# Reading Edits to a Minibinder for ClpS

The target is the ATP-dependent Clp protease adapter protein ClpS from *Bdellovibrio* sp.

Target sequence: MSTRPLNNPDFDLDIDNETEEPKQYKVLLMNDDYTPMDFVIFVLKKFFNKNETDAYQIMLDVHNKGSGLCGIYTFEVAESKVSQVNQFSKANQHPLTATLEEM

Starting binder sequence: MSEIEKEIERLALKFYKIILNKVFRPGKPPEYKGMSFEEAKKFVEEAVEEYKRLKKENPEKAIELLKKLIKKLQ

Predicted complex (target, then binder):
């Protein structure tokens, strides 16, 4: 009975519910000199649901500041977004990369 | 969306497209009106910062700024 909490769903739920708020992560597109603008705009609209004006603004930040903020998500969502962008860029033979950064 | 916000959206998109097509072109050195790359980059940074400030503080002046920048850069 006394060892049951360590090996049952109550133990797992108590730890998850009591110990952490979900950390937020920034997803950033990184500057490069080779990826076409049309591709970057497409990525921002497709994977980050940006409208055209916001996509162009983010792309300008990428070129001007070295990186552009695409969104803020929990770790699992941010990791999925980074993976999607990097896989899509590689599949289209572009060096465009995304990374994540804890807030 | 207000009429001012709609005009800002239209002008901002035009402004960003002009900058990216003339200043930050893939595979080409960024040049504009005899400016070096670093001069053009600094000009763009200052213009974007001023636009973002005015958008928050005085949207009508943000519109005036965007129109001036577009005319200058076209």

All structures here are computed, and every change in binding is a prediction rather than a measurement.

## 1. Lys17→Gln

Lys17, on the binder's first helix, forms a salt bridge with target Glu52 and rests against Tyr56. What does Lys17→Gln do?

It brings a large predicted loss, so the starting design remains the baseline. The mutant cannot be placed reliably on the target. Glutamine is polar but neutral, which suggests that the charge pairing matters.

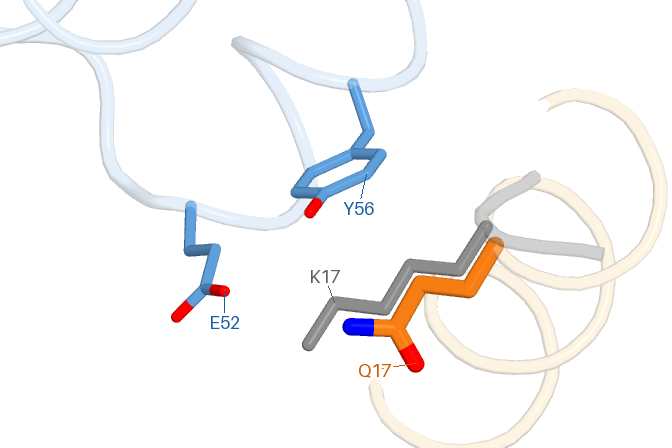
Lys17→Gln beside target Glu52 and Tyr56, with the old side chain gray, the new one orange and target residues blue. In every panel, a dashed line is a polar contact in that particular model; the text counts only contacts that most of the models share.

## 2. Tyr16→Phe and Phe24→Leu

First-helix Tyr16 lies against target Tyr56, Gln57 and Leu60, while Phe24, in the binder's loop, touches target Leu60, His63 and Asn64. How do Tyr16→Phe and Phe24→Leu fare together?

The result is a predicted gain, and both edits enter the baseline. Phe16 keeps the old contacts and adds target Thr53. Leu24 touches target Asn64 and makes a backbone hydrogen bond to His63. A less polar ring may suit position 16, but either edit could be responsible.

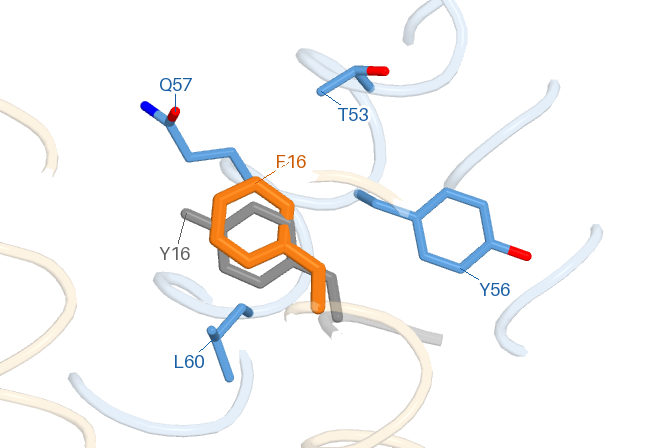
Tyr16→Phe with target Thr53, Tyr56, Gln57 and Leu60.

## 3. Lys41→Glu and Glu45→Leu

On the binder's second helix, Lys41 makes a backbone hydrogen bond to target Asn64, and Glu45 touches target Lys65. What follows from Lys41→Glu with Glu45→Leu?

A large predicted loss follows, and neither edit is kept. No dependable bound arrangement emerges. Reversing one charge and removing another may upset this edge of the interface.

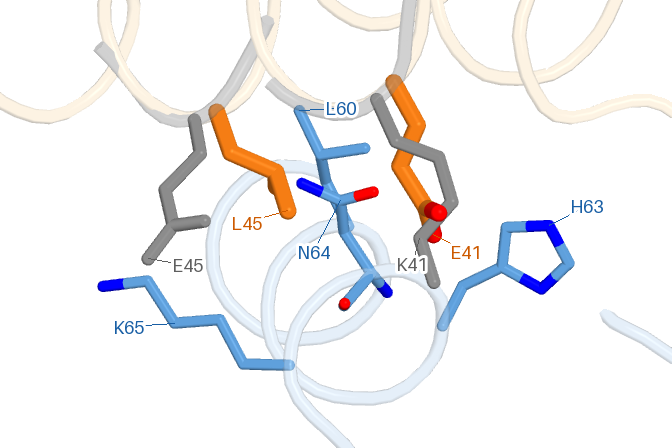
Lys41→Glu and Glu45→Leu, overlaid on the baseline pose, near target Leu60, His63, Asn64 and Lys65.

## 4. Lys41→Met and Val44→Phe

Binder Lys41 bonds to target Asn64, and Val44, a helical turn along, touches target Leu60. What happens with Lys41→Met and Val44→Phe?

The baseline stands, as this mutant shows a large predicted loss. Its placement is uncertain, so crowding by the ring and removal of the lysine's charge are only possible explanations.

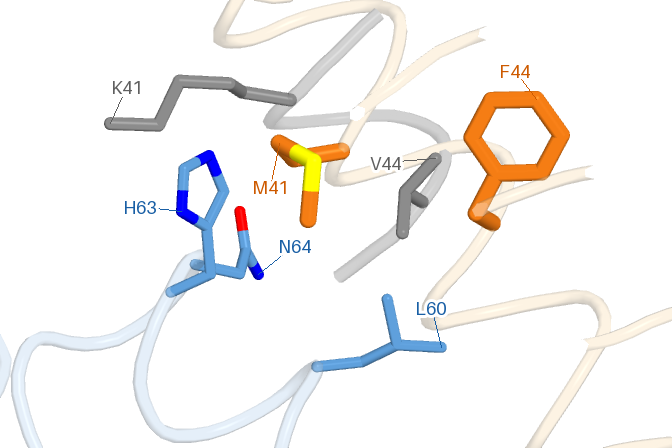
Lys41→Met and Val44→Phe near target Leu60, His63 and Asn64.

## 5. Val44→Phe and Lys52→Asn

Binder Val44 touches target Leu60. Second-helix Lys52 rests on target Gln57 and pairs with Asp61, close to the like-charged Lys65. What is the effect of Val44→Phe with Lys52→Asn?

The pair gives a predicted loss and is dropped. Phe44 finds no lasting target contact, while Asn52 hydrogen-bonds to target Gln57. The Asp61 salt bridge disappears, as does one between binder Glu49 and target Lys65, which may outweigh any relief from repulsion.

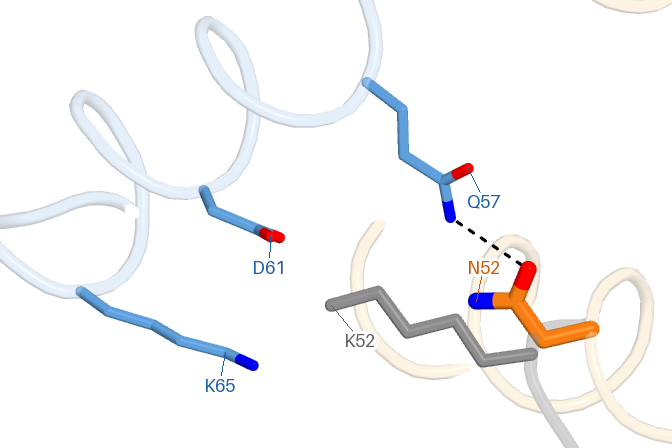
Lys52→Asn with target Gln57, Asp61 and Lys65.

## 6. Phe16→Tyr and Glu45→Phe

Binder Phe16 contacts target Thr53, Tyr56, Gln57 and Leu60, and binder Glu45 touches target Lys65. How does a mutant with Phe16→Tyr and Glu45→Phe compare?

It shows a predicted loss, leaving the baseline unchanged. Tyr16 adds a hydrogen bond to target Gln57, and Phe45 shifts to target Asn64. Binder Val44 leaves target Leu60, and binder Leu20 trades target His63 for Met59. The added bond apparently fails to compensate for the other changes.

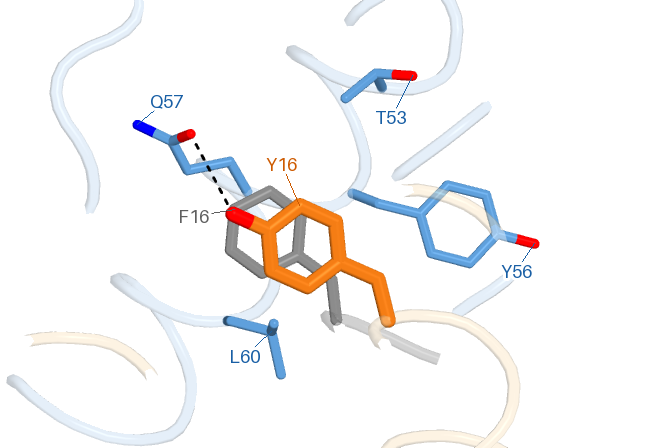
Phe16→Tyr with target Thr53, Tyr56, Gln57 and Leu60.

## 7. Phe16→Leu

The ring of binder Phe16 spans target Thr53, Tyr56, Gln57 and Leu60. What comes of Phe16→Leu?

The predicted loss is large, and Phe16 stays. No trustworthy pose is found. Leucine is hydrophobic too, so this patch probably needs the breadth and flatness of an aromatic ring.

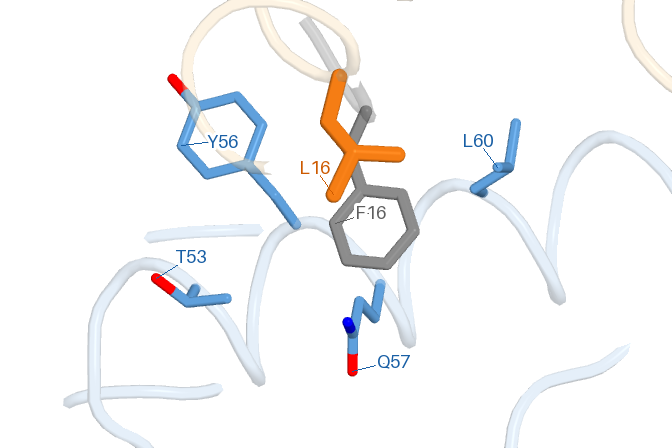
Phe16→Leu with target Thr53, Tyr56, Gln57 and Leu60.

## 8. Glu45→Met

Binder Glu45 leans on target Lys65. Which way does Glu45→Met move the prediction?

This edit produces a predicted loss and is set aside. Met45 touches target Asn64 instead, and binder Val44 loses target Leu60. A flexible, nonpolar chain may gain too little at this polar edge to repay those changes.

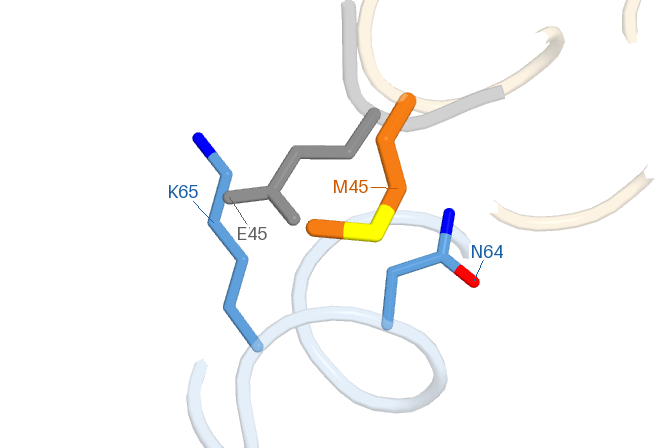
Glu45→Met beside target Asn64 and Lys65.

## 9. Lys41→Trp

Binder Lys41 meets target Asn64 through a backbone hydrogen bond. How does Lys41→Trp fare?

With a large predicted loss and no reliable placement, it is discarded. A backbone contact alone does not explain this. Every mutant replacing Lys41 has fared similarly, so the side chain's charge or shape may matter, though only this one isolates the position.

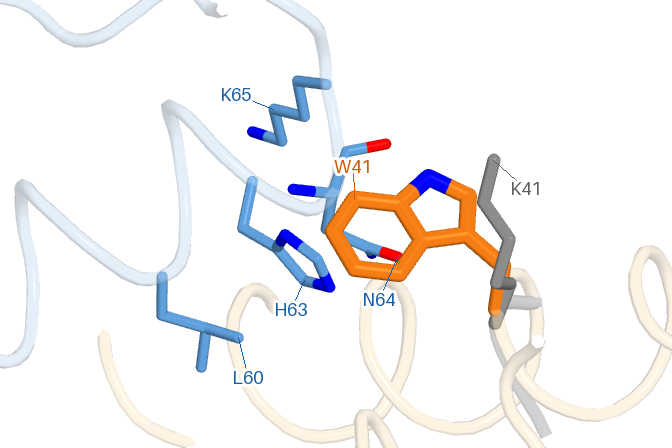
Lys41→Trp, overlaid on the baseline pose, near target Leu60, His63, Asn64 and Lys65.

## 10. Glu45→Tyr and Val48→Leu

On the binder's second helix, Glu45 touches target Lys65, while Val48 only grazes target Leu60 and Asp61. What do Glu45→Tyr and Val48→Leu do?

They yield a predicted gain and join the baseline. Tyr45 lies against target Asn64, and Leu48 reaches target Leu60, which binder Val44 no longer touches. The longer leucine plausibly fills a hydrophobic gap, but the two edits' contributions cannot be separated.

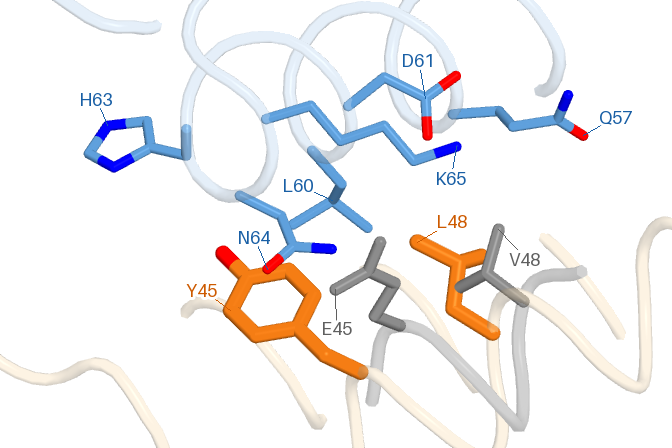
Glu45→Tyr and Val48→Leu near target Leu60, Asp61, Asn64 and Lys65.

## 11. Leu24→Phe and Tyr45→Phe

In this baseline, binder Leu24 just brushes target Leu60, and binder Tyr45 rests on target Asn64. What results from Leu24→Phe with Tyr45→Phe?

A predicted loss results, so neither is carried forward. Phe24 contacts target His63 and Asn64, Phe45 moves to target Lys65, and binder Leu13 loses target Thr53. The bulkier loop residue or the missing hydroxyl could be the cause.

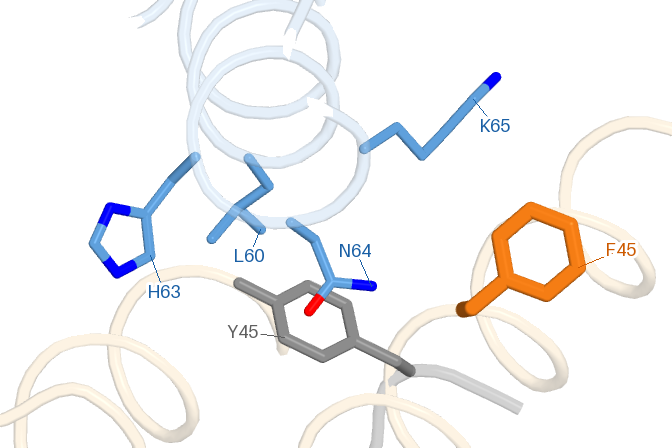
Tyr45→Phe with target Leu60, His63, Asn64 and Lys65.

## 12. Leu48→His

Binder Leu48 sits against target Leu60. What is the effect of Leu48→His?

Leu48 is retained, because the edit causes a large predicted loss. The mutant has no well-defined pose. A polar, rigid ring is probably a poor partner for the target's leucine.

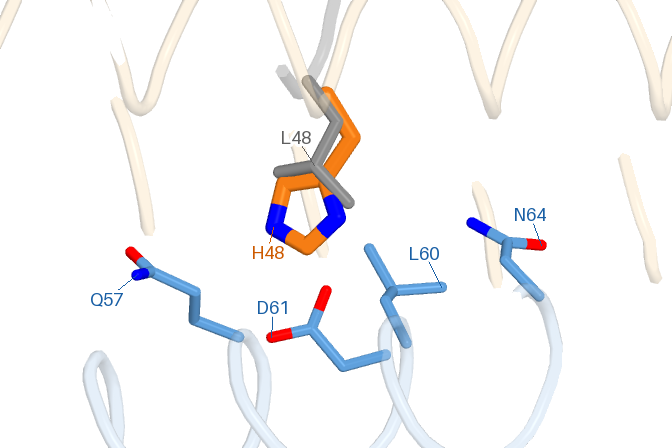
Leu48→His with target Gln57, Leu60, Asp61 and Asn64.

## 13. Tyr51→Trp

Tyr51, on the binder's second helix, makes only glancing contact with target Gln57. How does Tyr51→Trp compare?

It comes out as a predicted loss and is not kept. Trp51 still only skims Gln57. Binder Leu24 gains target His63, but binder Leu13 loses target Thr53, and binder Lys55 loses its salt bridge to target Asp54. The larger ring may be nudging the interface indirectly.

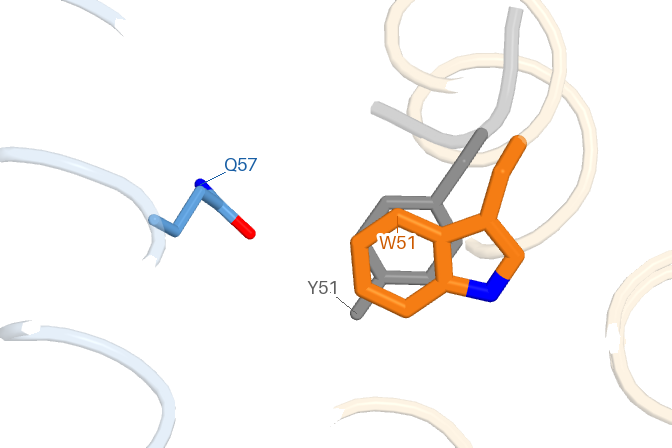
Tyr51→Trp beside target Gln57.

## 14. Leu20→Lys

First-helix Leu20 nestles among target Met37, Tyr56, Met59 and Leu60. What happens with Leu20→Lys?

A predicted gain makes this mutant the baseline. Lys20 touches target Met37, Ile41 and Tyr56 and forms a salt bridge with Asp38. Its hydrocarbon stem likely preserves much of the hydrophobic packing while its charged tip reaches a partner that leucine cannot use.

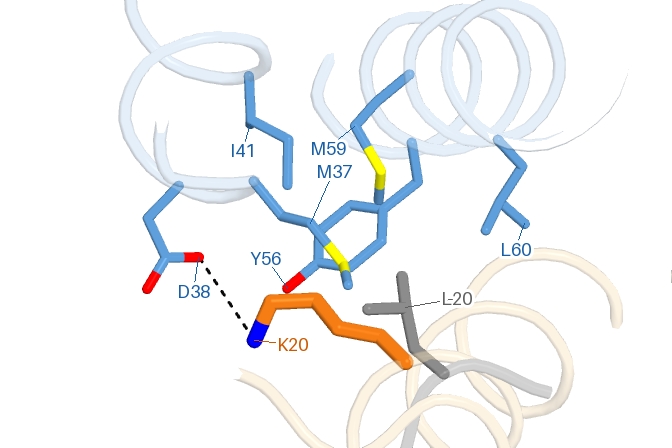
Leu20→Lys with target Met37, Asp38, Ile41, Tyr56, Met59 and Leu60.

## 15. Pro29→Arg

Pro29, in the binder's loop, has no persistent contact with the target. What, if anything, does Pro29→Arg change?

It gives a predicted gain and is carried forward. Arg29 has no persistent target contact either, but binder Tyr45 leaves target Lys65 to lie against Leu60 and Asn64 and hydrogen-bond to His63. Replacing proline may let the loop and second helix settle differently, although the contacts do not establish this.

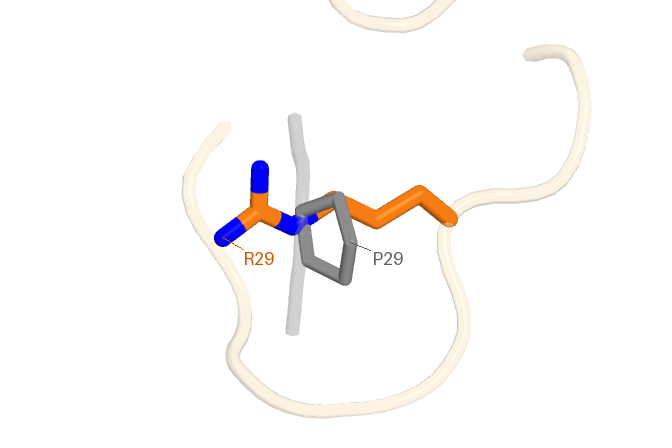
Pro29→Arg, with the previous binder overlaid on the new pose and no target residue close enough to draw.

## 16. Phe16→Tyr and Lys20→Leu

Binder Phe16 touches target Thr53, Tyr56, Gln57 and Leu60. Binder Lys20 now contacts target Met37, Ile41, Tyr56 and Met59 and pairs with Asp38. How do Phe16→Tyr and Lys20→Leu fare?

Together they bring a large predicted loss, and the baseline holds. Tyr16 keeps the same neighbors, and Leu20 makes hydrophobic contacts without the salt bridge. Binder Tyr45 also loses target Leu60 and His63. Given mutant 14, the missing charge probably contributes.

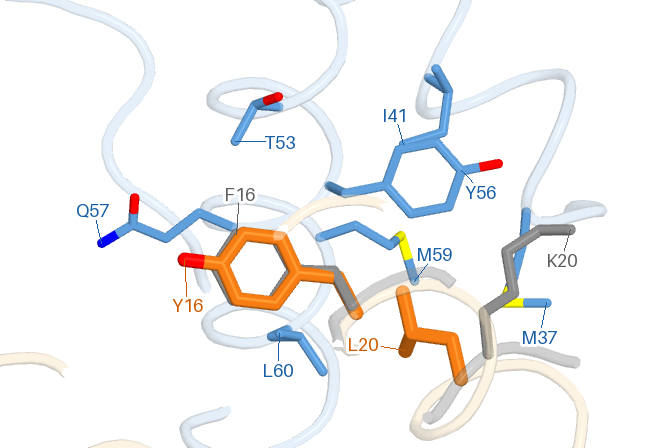
Phe16→Tyr and Lys20→Leu near target Met37, Ile41, Tyr56, Gln57 and Leu60.

## 17. Lys20→Glu

Binder Lys20 crosses a hydrophobic patch to pair with target Asp38. What does Lys20→Glu do?

The edit is rejected after a large predicted loss. Glu20 touches target Met37 and hydrogen-bonds to Tyr56, but puts a negative charge near Asp38. Binder Tyr45 loses its bond to target His63. Repulsion in place of attraction is the likely reason.

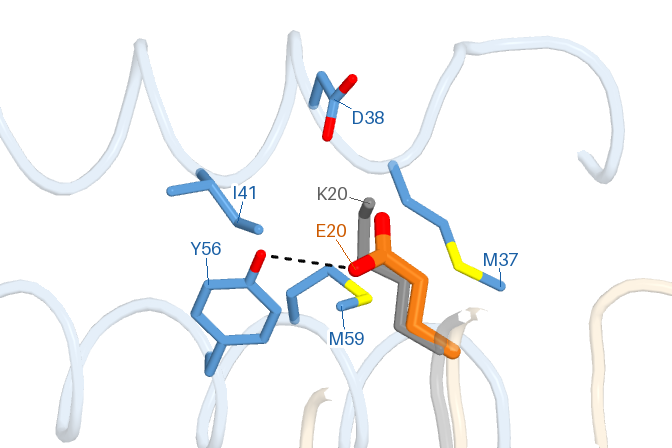
Lys20→Glu with target Met37, Asp38, Ile41, Tyr56 and Met59.

## 18. Leu13→Glu

First-helix Leu13 lies against target Glu52, Thr53 and Tyr56. What follows from Leu13→Glu?

There is a large predicted loss, so Leu13 stays. The binder adopts a different pose, in which Glu13 has no lasting target contact. The edit probably both removes hydrophobic packing and repels target Glu52.

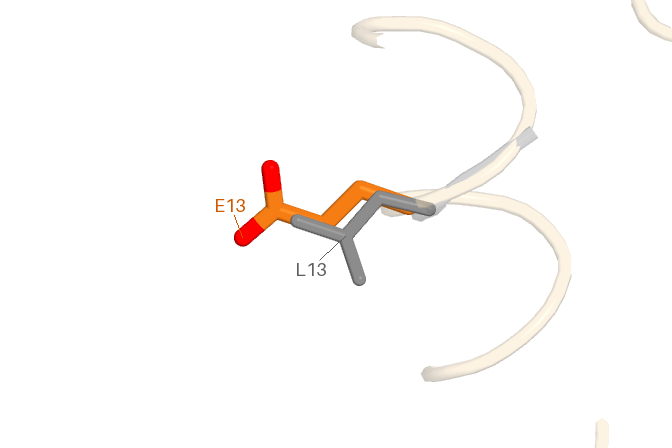
Leu13→Glu, with the previous binder overlaid on the new pose and no target residue close enough to draw.

## 19. Tyr45→Lys

Binder Tyr45 rests on target Leu60 and Asn64 and hydrogen-bonds to His63. How does Tyr45→Lys compare?

It suffers a large predicted loss and is dropped. Lys45 only brushes target Asn64, and binder Glu9 loses its backbone hydrogen bond to target Thr53. Lysine apparently cannot replace the ring's packing and the hydrogen bond to His63.

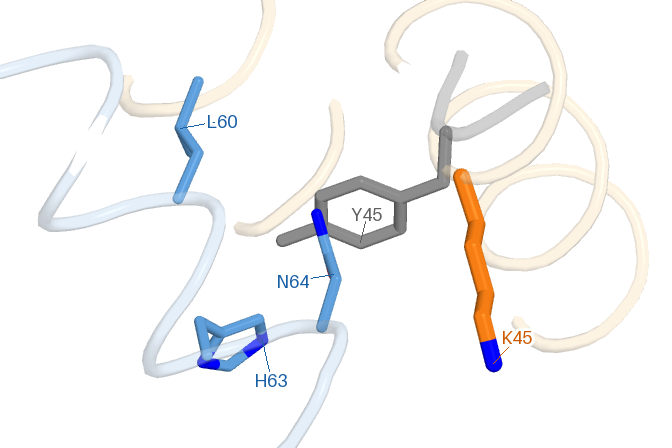
Tyr45→Lys with target Leu60, His63 and Asn64.

## What the predictions favor

The best design is mutant 15, a large predicted gain over the start, with a confidently modelled interface. It carries Tyr16→Phe, Leu20→Lys, Phe24→Leu, Pro29→Arg, Glu45→Tyr and Val48→Leu.

Final binder sequence: MSEIEKEIERLALKFFKIIKNKVLRPGKRPEYKGMSFEEAKKFVYEALEEYKRLKKENPEKAIELLKKLIKKLQ

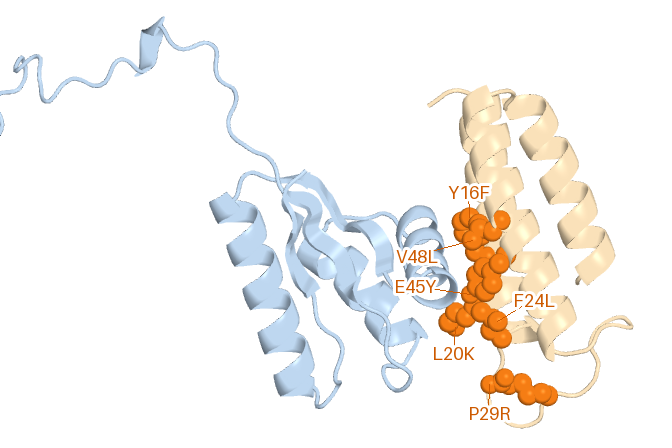
The final complex, with the target pale blue, the binder pale orange and side chains that differ from the start as orange spheres.

The predictions favor a hydrophobic center over target Tyr56 and Leu60. On the binder, this means leucine at 13 and 48 and an aromatic ring at 16, which is phenylalanine in the best design. Tyrosine suits position 45, where it can both pack and hydrogen-bond to target His63.

Around that center, they favor positive side chains facing the target's acids: binder Lys17 with target Glu52, Lys20 with target Asp38 and, less certainly, Lys52 with target Asp61. Binder Lys41 and Arg29 are also favored, though their own contacts do not explain why, while Leu24 is supported only by paired edits.

The changes to avoid, by these predictions, are glutamate at binder position 13 or 20, glutamine at 17, leucine at 16, histidine at 48, and methionine or lysine at 45. Extra bulk alone is no advantage, since tryptophan at 41 or 51 and both mutants with phenylalanine at 44 give predicted losses.